User: The target is a TetR family transcriptional regulator from Deinococcus: MRALDQIAGSIRAGYVHSTTVLNTLIETENEGGLNAVRRVERHLDNGMQAMLQRQHPRADLVQVWLGATRAYLVSRAEQRQAV

The starting binder is a nanobody, numbered sequentially along its chain: QVQLQESGGGLVQAGGSLRLSCAASGRTFNILSMGWYRQAPGKEREFVATIYSDGSTYYADSVKGRFTISRDNAKNTVYLQMNSLKPEDTAVYYCAATRRIIDPDDPTSIRFKRYWGQGTQVTVSS

Predicted structure:
């Protein structure tokens, strides 16, 4: 899944652009629907505990991705209700 | 830039409780997370608990169910309630905060800086 590659790349770099985060989520939905975005959310959530336990220096960057993914899912659910 | 001041450490018998506090001062805007780490003599510093600005919390497996982290955003203060303390909880406890850094030349970039307190000793006697 290309989203996981973008996330891993940002972790290696130690930063991410907010536009990259949003575009990655949009492309994920375009390629595999909201179910693909929910899988990204689950992957990030499962990874947070392990990263913090091992004291990974960039766990906070993963939390940025996780928060954005959750906000995206909320926004898309609201848009589907309005249609 | 961010100064962290811990308090609440001390000596307690096994099975007892302590509450640690950590107040952040200085440039406290955009703090993403506050948390606790600990270091026992001869060991590396280890993760204990963290709370993010959205209220989400994470705990080391060794403290889950016994320790509770909470945050008062208005006071920029994080708390660690430690219950059912064991001798293996004996350590210097450090507060940490992570602040999001705004690069004025690249304001869409998301970067972080970590700050540490001086530590407070917790000693659990058997």
């Amino acid at each position: 899944m290309r989203a996981l590659d973008q996330i891993a790349g940002s972790i290696r770099a130690g930063y991410v652009h907010s536009t990259t985060v949003l575009n990655t989520l949009i492309e994920t939905e375009n390629e595999g629907g909201l179910n693909a975005v929910r899988r990204v959310e689950r992957h990030l959530d499962n990874g947070m505990q392990a990263m913090l336990q091992r004291q990974h220096p960039r766990a906070d960057l993963v939390q940025v991705w996780l928060g954005a993914t959750r906000a995206y899912l909320v926004s898309r659910a609201e848009q589907r209700q309005a249609v | 830039q961010v100064q962290l001041q811990e308090s609440g450490g001390g000596l307690v018998q096994a099975g007892g409780s302590l509450r640690l506090s950590c107040a952040a001062s200085g440039r406290t805007f955009n703090i993403l997370s506050m948390g606790w780490y600990r270091q026992a003599p001869g060991k590396e510093r280890e993760f204990v608990a963290t709370i993010y600005s959205d209220g989400s919390t994470y705990y080391a497996d060794s403290v889950k169910g016994r320790f509770t982290i909470s945050r008062d955003n208005a006071k920029n203060t994080v708390y660690l309630q430690m219950n059912s303390l064991k001798p293996e909880d004996t350590a210097v406890y450090y507060c940490a905060a992570t602040r999001r850094i705004i690069d004025p030349d690249d304001p869409t970039s998301i970067r972080f800086k970590r700050y540490w307190g001086q530590g407070t000793q917790v000693t659990v006697s058997s």

All structures and outcomes here are predicted, and none is measured.

In the first step, does Y58T/T98H/F112V strengthen binding to the target?

Expert: No, predicted binding gets far weaker, and the variant cannot be placed reliably. At the start, binder Y58 rests on target M48 and L52 and hydrogen-bonds to Q63, binder T98 bonds to target D60, and binder F112 covers target D60, L61 and V64. No single substitution can be blamed.

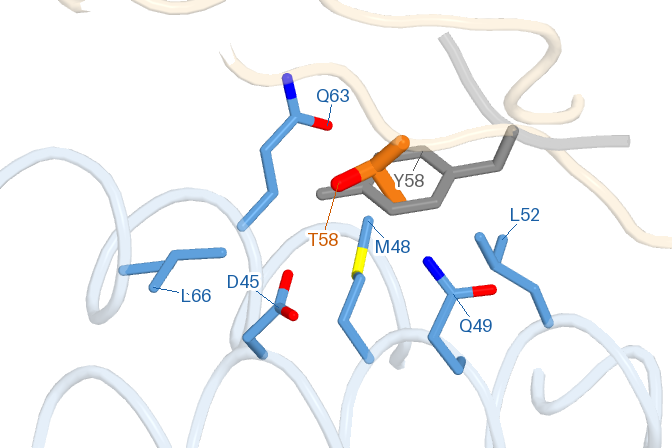
Y58T is shown with the old side chain gray, the new one orange, and target residues, including M48, L52 and Q63, blue. These views use one predicted model apiece and draw its polar contacts as dashes; the text follows the consensus of the predictions, so the two can differ.

User: Pick the word for T50Y/Y58T/S109I binding: stronger or weaker?

Expert: Far weaker, as predicted, with no dependable binding arrangement. Binder T50 originally touches target L52, while binder S109 only grazes target V16 and H17. Both steps so far remove the binder's Y58 ring, though neither isolates it.

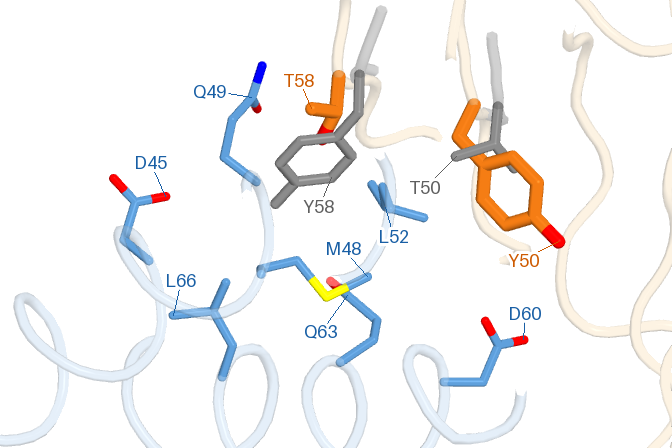
Y58T and T50Y appear with target M48, L52, D60 and Q63.

User: How does D106E alter the way the binder recognises the target?

Expert: Predicted recognition is about unchanged. The longer glutamate loses the aspartate's hydrogen bond to target H17, but binder T108 makes one instead, perhaps compensating. Binder S33 also loses its bond to target D60. The starting design remains the baseline.

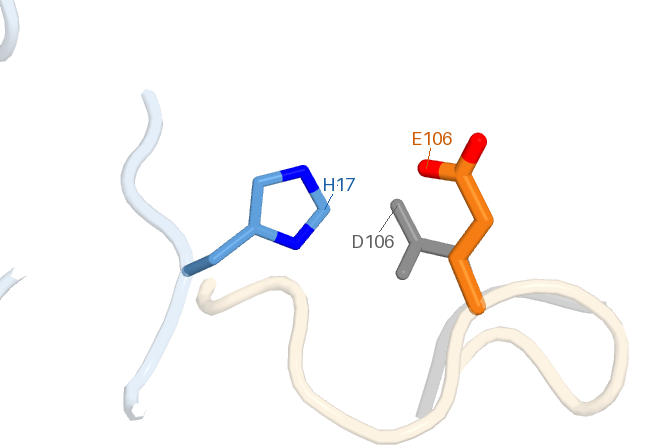
D106E is drawn beside target H17.

User: Does T98Y strengthen binding?

Expert: No, computed binding gets weaker. Tyrosine still lies against target D60 but lacks threonine's hydrogen bond to it, and the salt bridge from binder R114 to that aspartate disappears. The ring may be too bulky for this polar cluster.

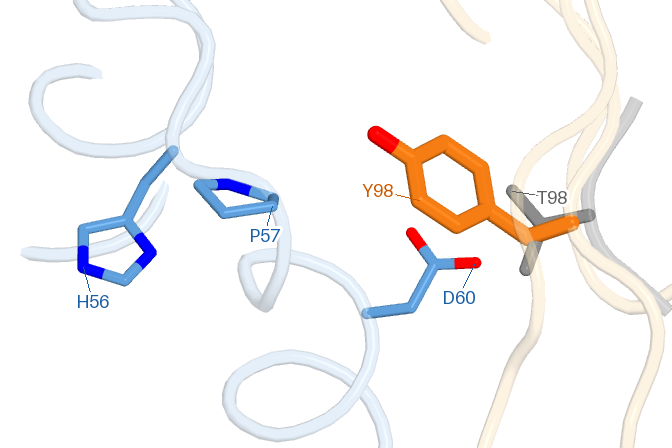
T98Y is shown with target H56, P57 and D60.

User: Is binding stronger or weaker with R111T?

Expert: Far weaker in the prediction. Binder R111, in CDR3, lies against target Y15, and with threonine no clear complex forms. A short, branched side chain probably cannot cover the aromatic ring as arginine does.

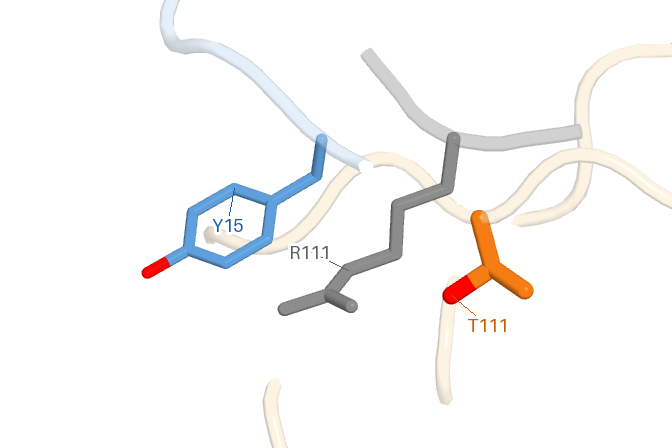
The R111T variant is overlaid on the baseline pose beside target Y15.

User: What does Y58I do to recognition?

Expert: Predicted recognition worsens greatly, leaving the binder's placement uncertain. This isolates CDR2 position 58 and suggests that hydrophobicity is not enough. Isoleucine has neither tyrosine's broad ring for target M48 and L52 nor its hydroxyl for target Q63.

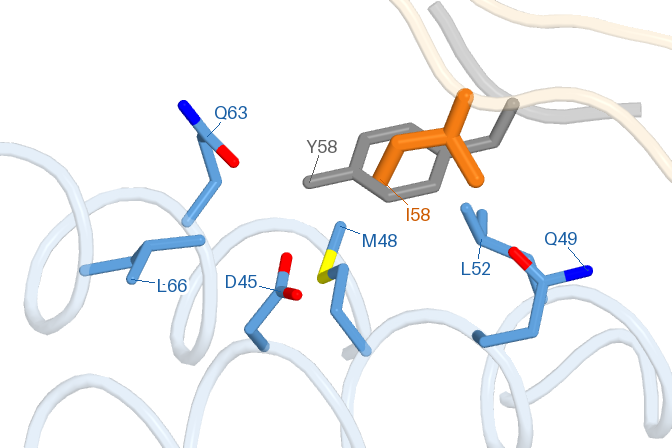
Y58I appears with target M48, L52 and Q63.

User: Does R111N make the binder hold more tightly?

Expert: No, modelled binding gets far weaker, again without a reliable placement. Like threonine, asparagine is short and neutral, so the contact with target Y15 may depend on arginine's reach, its charge or both.

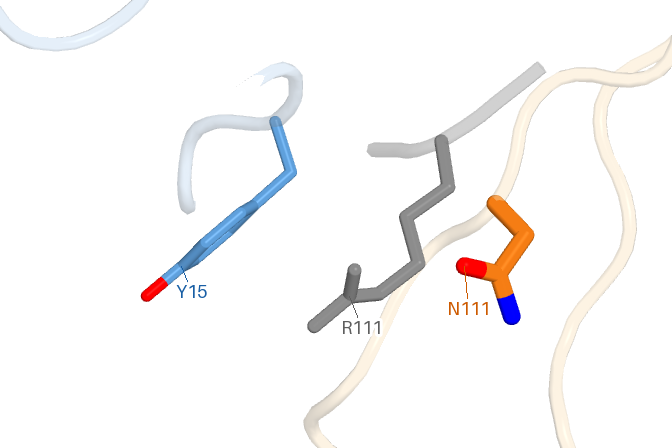
The R111N variant is laid onto the baseline pose with target Y15.

User: Which word fits Y58P binding, stronger or weaker?

Expert: Weaker, by a large predicted margin. Proline keeps the contact with target L52 but loses M48 and Q63. Binder T50 and Y52 stop packing against target L52 and D60 respectively, and binder S56 loses its bond to target Q63, suggesting wider disruption of CDR2. New packing between binder R45 and target Q55 does not make up for this.

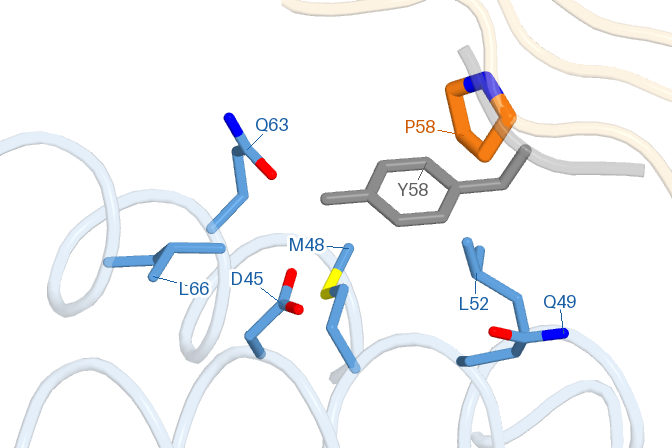
Y58P is drawn with target M48, L52 and Q63.

User: How does Y52L/Y59T/F112D alter recognition?

Expert: Predicted recognition worsens, and the binder shifts. Its residue 52 loses target M48 and D60, keeping only Q63, while its backbone at 59 still bonds to target Q49. Binder D112 replaces a packed ring with a negative charge near target D60, which is probably repulsive. Hydrogen bonds from binder D54 and S56 to target Q63, and from binder D106 to target H17, also go. Each substitution's share is unknown.

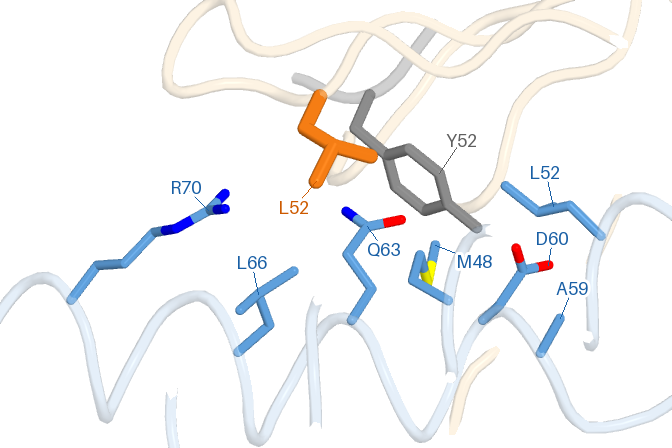
Y52L is shown with target M48, D60 and Q63.

User: Does S56N/T108I/F112P strengthen binding?

Expert: No, binding is expected to be far weaker, and no trustworthy complex emerges. In the baseline, binder S56 bonds to target Q63, binder T108 pairs backbones with target S18, and binder F112 leans on the target helix carrying L61. Proline removes that ring and could distort CDR3, but the other substitutions may contribute.

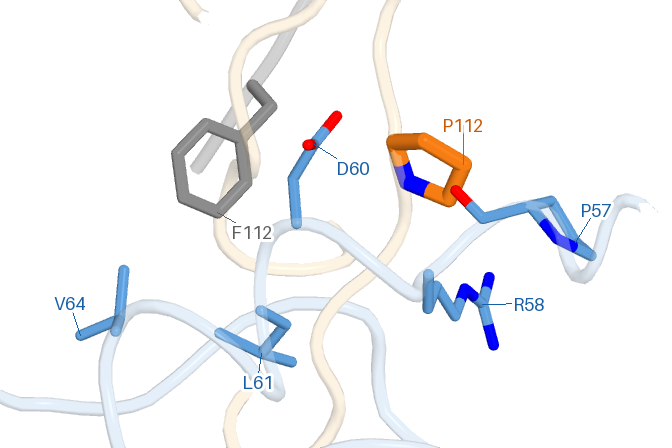
F112P is overlaid on the baseline pose near target D60, L61 and V64.

User: Stronger or weaker for F112M?

Expert: Stronger, by prediction, and F112M enters the baseline. Methionine meets the same target residues as phenylalanine: D60, L61 and V64. Its flexible chain may fit more comfortably in this setting, but the contacts alone do not explain the gain.

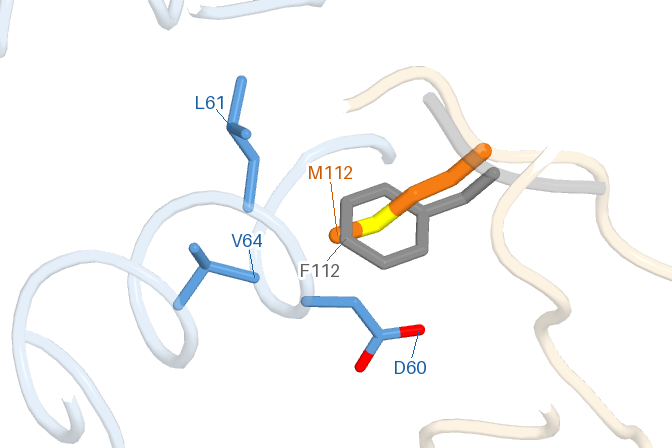
F112M appears with target D60, L61 and V64.

User: How does S33Y change recognition?

Expert: Computed recognition worsens sharply. This CDR1 residue keeps its hydrogen bond to target D60 and adds packing against D60 and Q63. Binder D54 gains a salt bridge to target R70, and binder Y58 reaches target Q49. However, binder Y52 loses its hold on target D60, and binder T50 leaves target L52. The large ring seems to displace contacts worth more than those it adds.

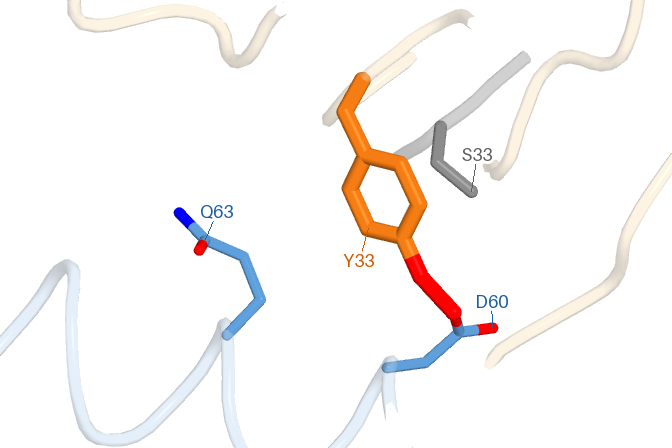
S33Y is drawn with target D60 and Q63.

User: Does S109L strengthen binding?

Expert: Yes, it strengthens predicted binding. Serine only brushes target V16 and H17, whereas leucine settles against Y15 and H17 in that target loop, plausibly burying more of their ring surfaces. The baseline now carries S109L/F112M.

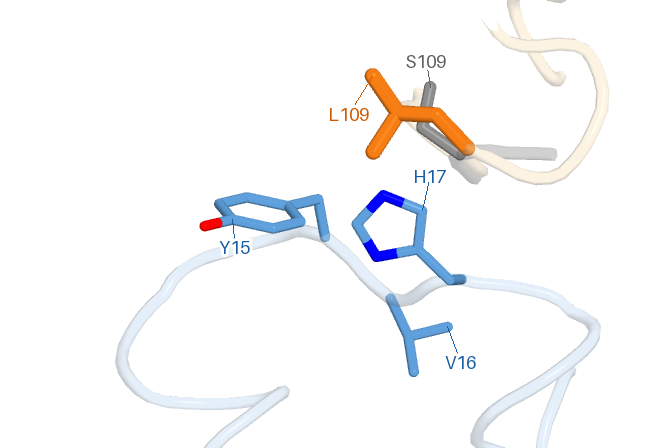
S109L is shown beside target Y15, V16 and H17.

User: Pick the word for T98S binding: stronger or weaker?

Expert: Far weaker, as computed. Threonine touches and hydrogen-bonds to target D60, but serine makes no lasting contact here. Binder S33 loses its bond to that aspartate, binder Y52 its packing against it, and binder D106 its bond to target H17. Threonine's methyl group may help organise the site in this baseline.

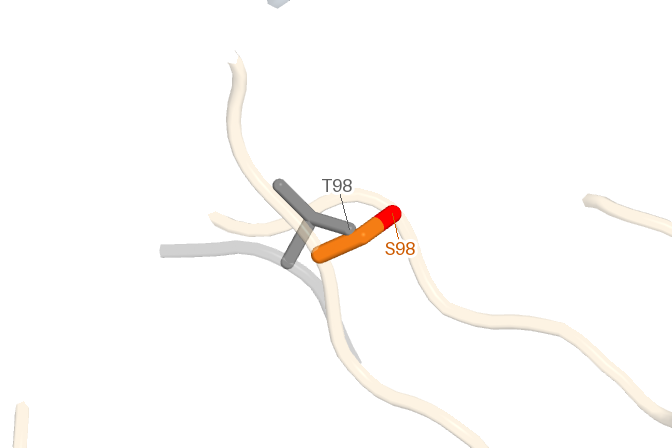
T98S is shown with the baseline binder laid onto the new pose and no target residues drawn.

User: How does L32I/D54G/Y58H affect recognition?

Expert: Predicted recognition becomes far worse. Binder residue 32 goes from packing against target D60 to skimming it, binder residue 54 loses its bond to target Q63, and binder H58 keeps target L52 but misses M48. All three lose contact, so the cause cannot be narrowed to one.

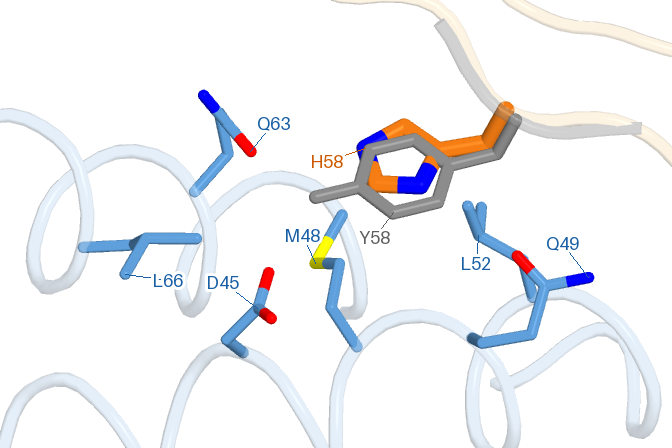
Y58H appears with target M48, L52 and Q63.

User: Does L32F strengthen binding?

Expert: No, modelled binding gets far weaker. Leucine rests on target D60, but with phenylalanine the binder sits differently and the ring finds no consistent partner. It may lack room among this baseline's side chains.

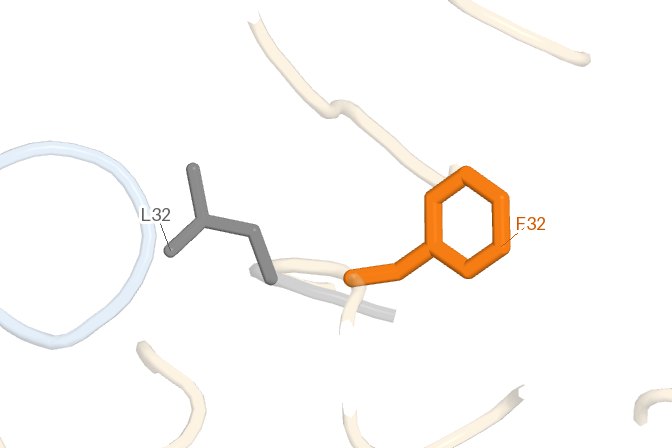
L32F is shown with the baseline binder overlaid on the new pose and no target residues drawn.

User: Is binding stronger or weaker with L32F/T98S/M112F?

Expert: Stronger in the prediction, making this the baseline. Binder F32 now spans target D60, Q63 and V64, binder S98 hydrogen-bonds to target D60, and the restored binder F112 covers target D60, L61 and V64, as methionine did. Binder Y58 regains a bond to target Q63, while binder Y52 loses one to target D60.

L32F and T98S each do badly alone, and M112F undoes an earlier gain, so the effects depend on one another. Perhaps the smaller serine leaves room for both rings, which in turn hold it in place.

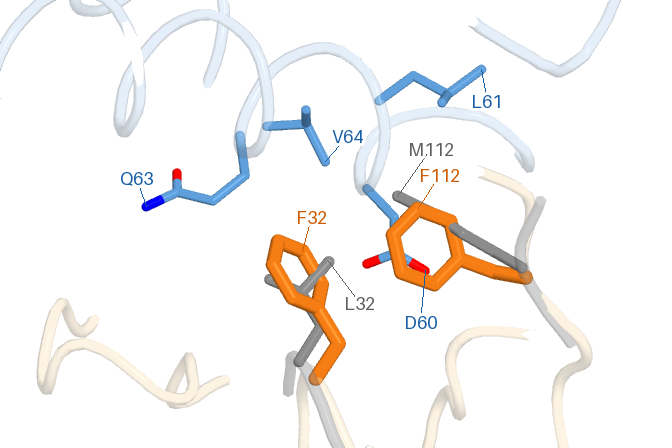
M112F and L32F are drawn with target D60, L61, Q63 and V64.

User: How does D54M alter recognition?

Expert: Predicted recognition stays about the same, so the baseline keeps D54. This binder aspartate now only grazes target Q63, and methionine makes no steady contact, so there seems to be little to lose.

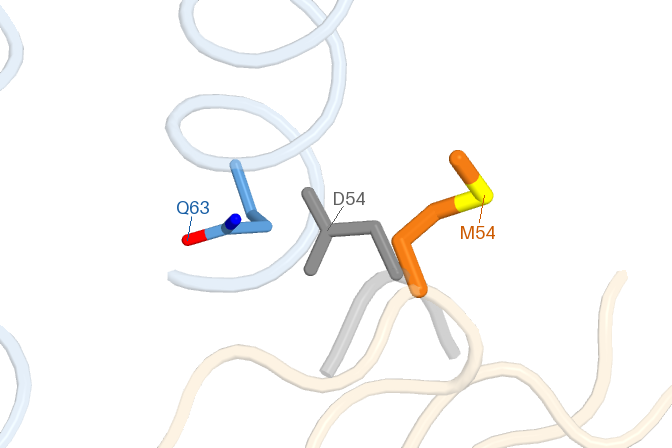
D54M appears beside target Q63.

User: Which variant ranks highest overall?

Expert: The one carrying L32F/T98S/S109L relative to the start. Its predicted binding is far better than the starting design's, and its interface is modelled with confidence.

Its sequence is: QVQLQESGGGLVQAGGSLRLSCAASGRTFNIFSMGWYRQAPGKEREFVATIYSDGSTYYADSVKGRFTISRDNAKNTVYLQMNSLKPEDTAVYYCAASRRIIDPDDPTLIRFKRYWGQGTQVTVSS

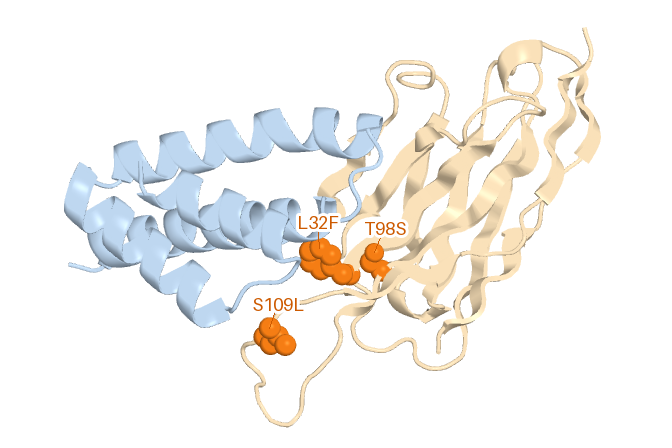
The whole final complex is shown with the target pale blue, the binder pale orange and the side chains of L32F/T98S/S109L as orange spheres.

User: What does this target want from a binder?

Expert: On the target's helices, the predictions favor aromatic packing with a few hydrogen bonds. Binder Y58 covers target M48 and L52 and bonds to Q63, and every variant replacing it fares far worse. Binder F47, T50 and Y52 extend that patch, while binder Y37 and R45 hold Q55 in a nearby target loop. Around target D60 and V64, the preferred arrangement is binder F32 and F112 with a small hydroxyl side chain at 98, taken as a set.

Along target Y15 to S18, the predictions favor backbone pairing through binder T108 and I110, a hydrophobic leucine at 109 and a long arginine at 111. Binder positions 54 and 106 tolerate the single substitutions tried.

The predictions argue against short neutral residues at binder position 111, tyrosine at 33 or 98, and L32F or T98S alone. Less certainly, they also disfavor a negative charge at binder position 112, beside target D60.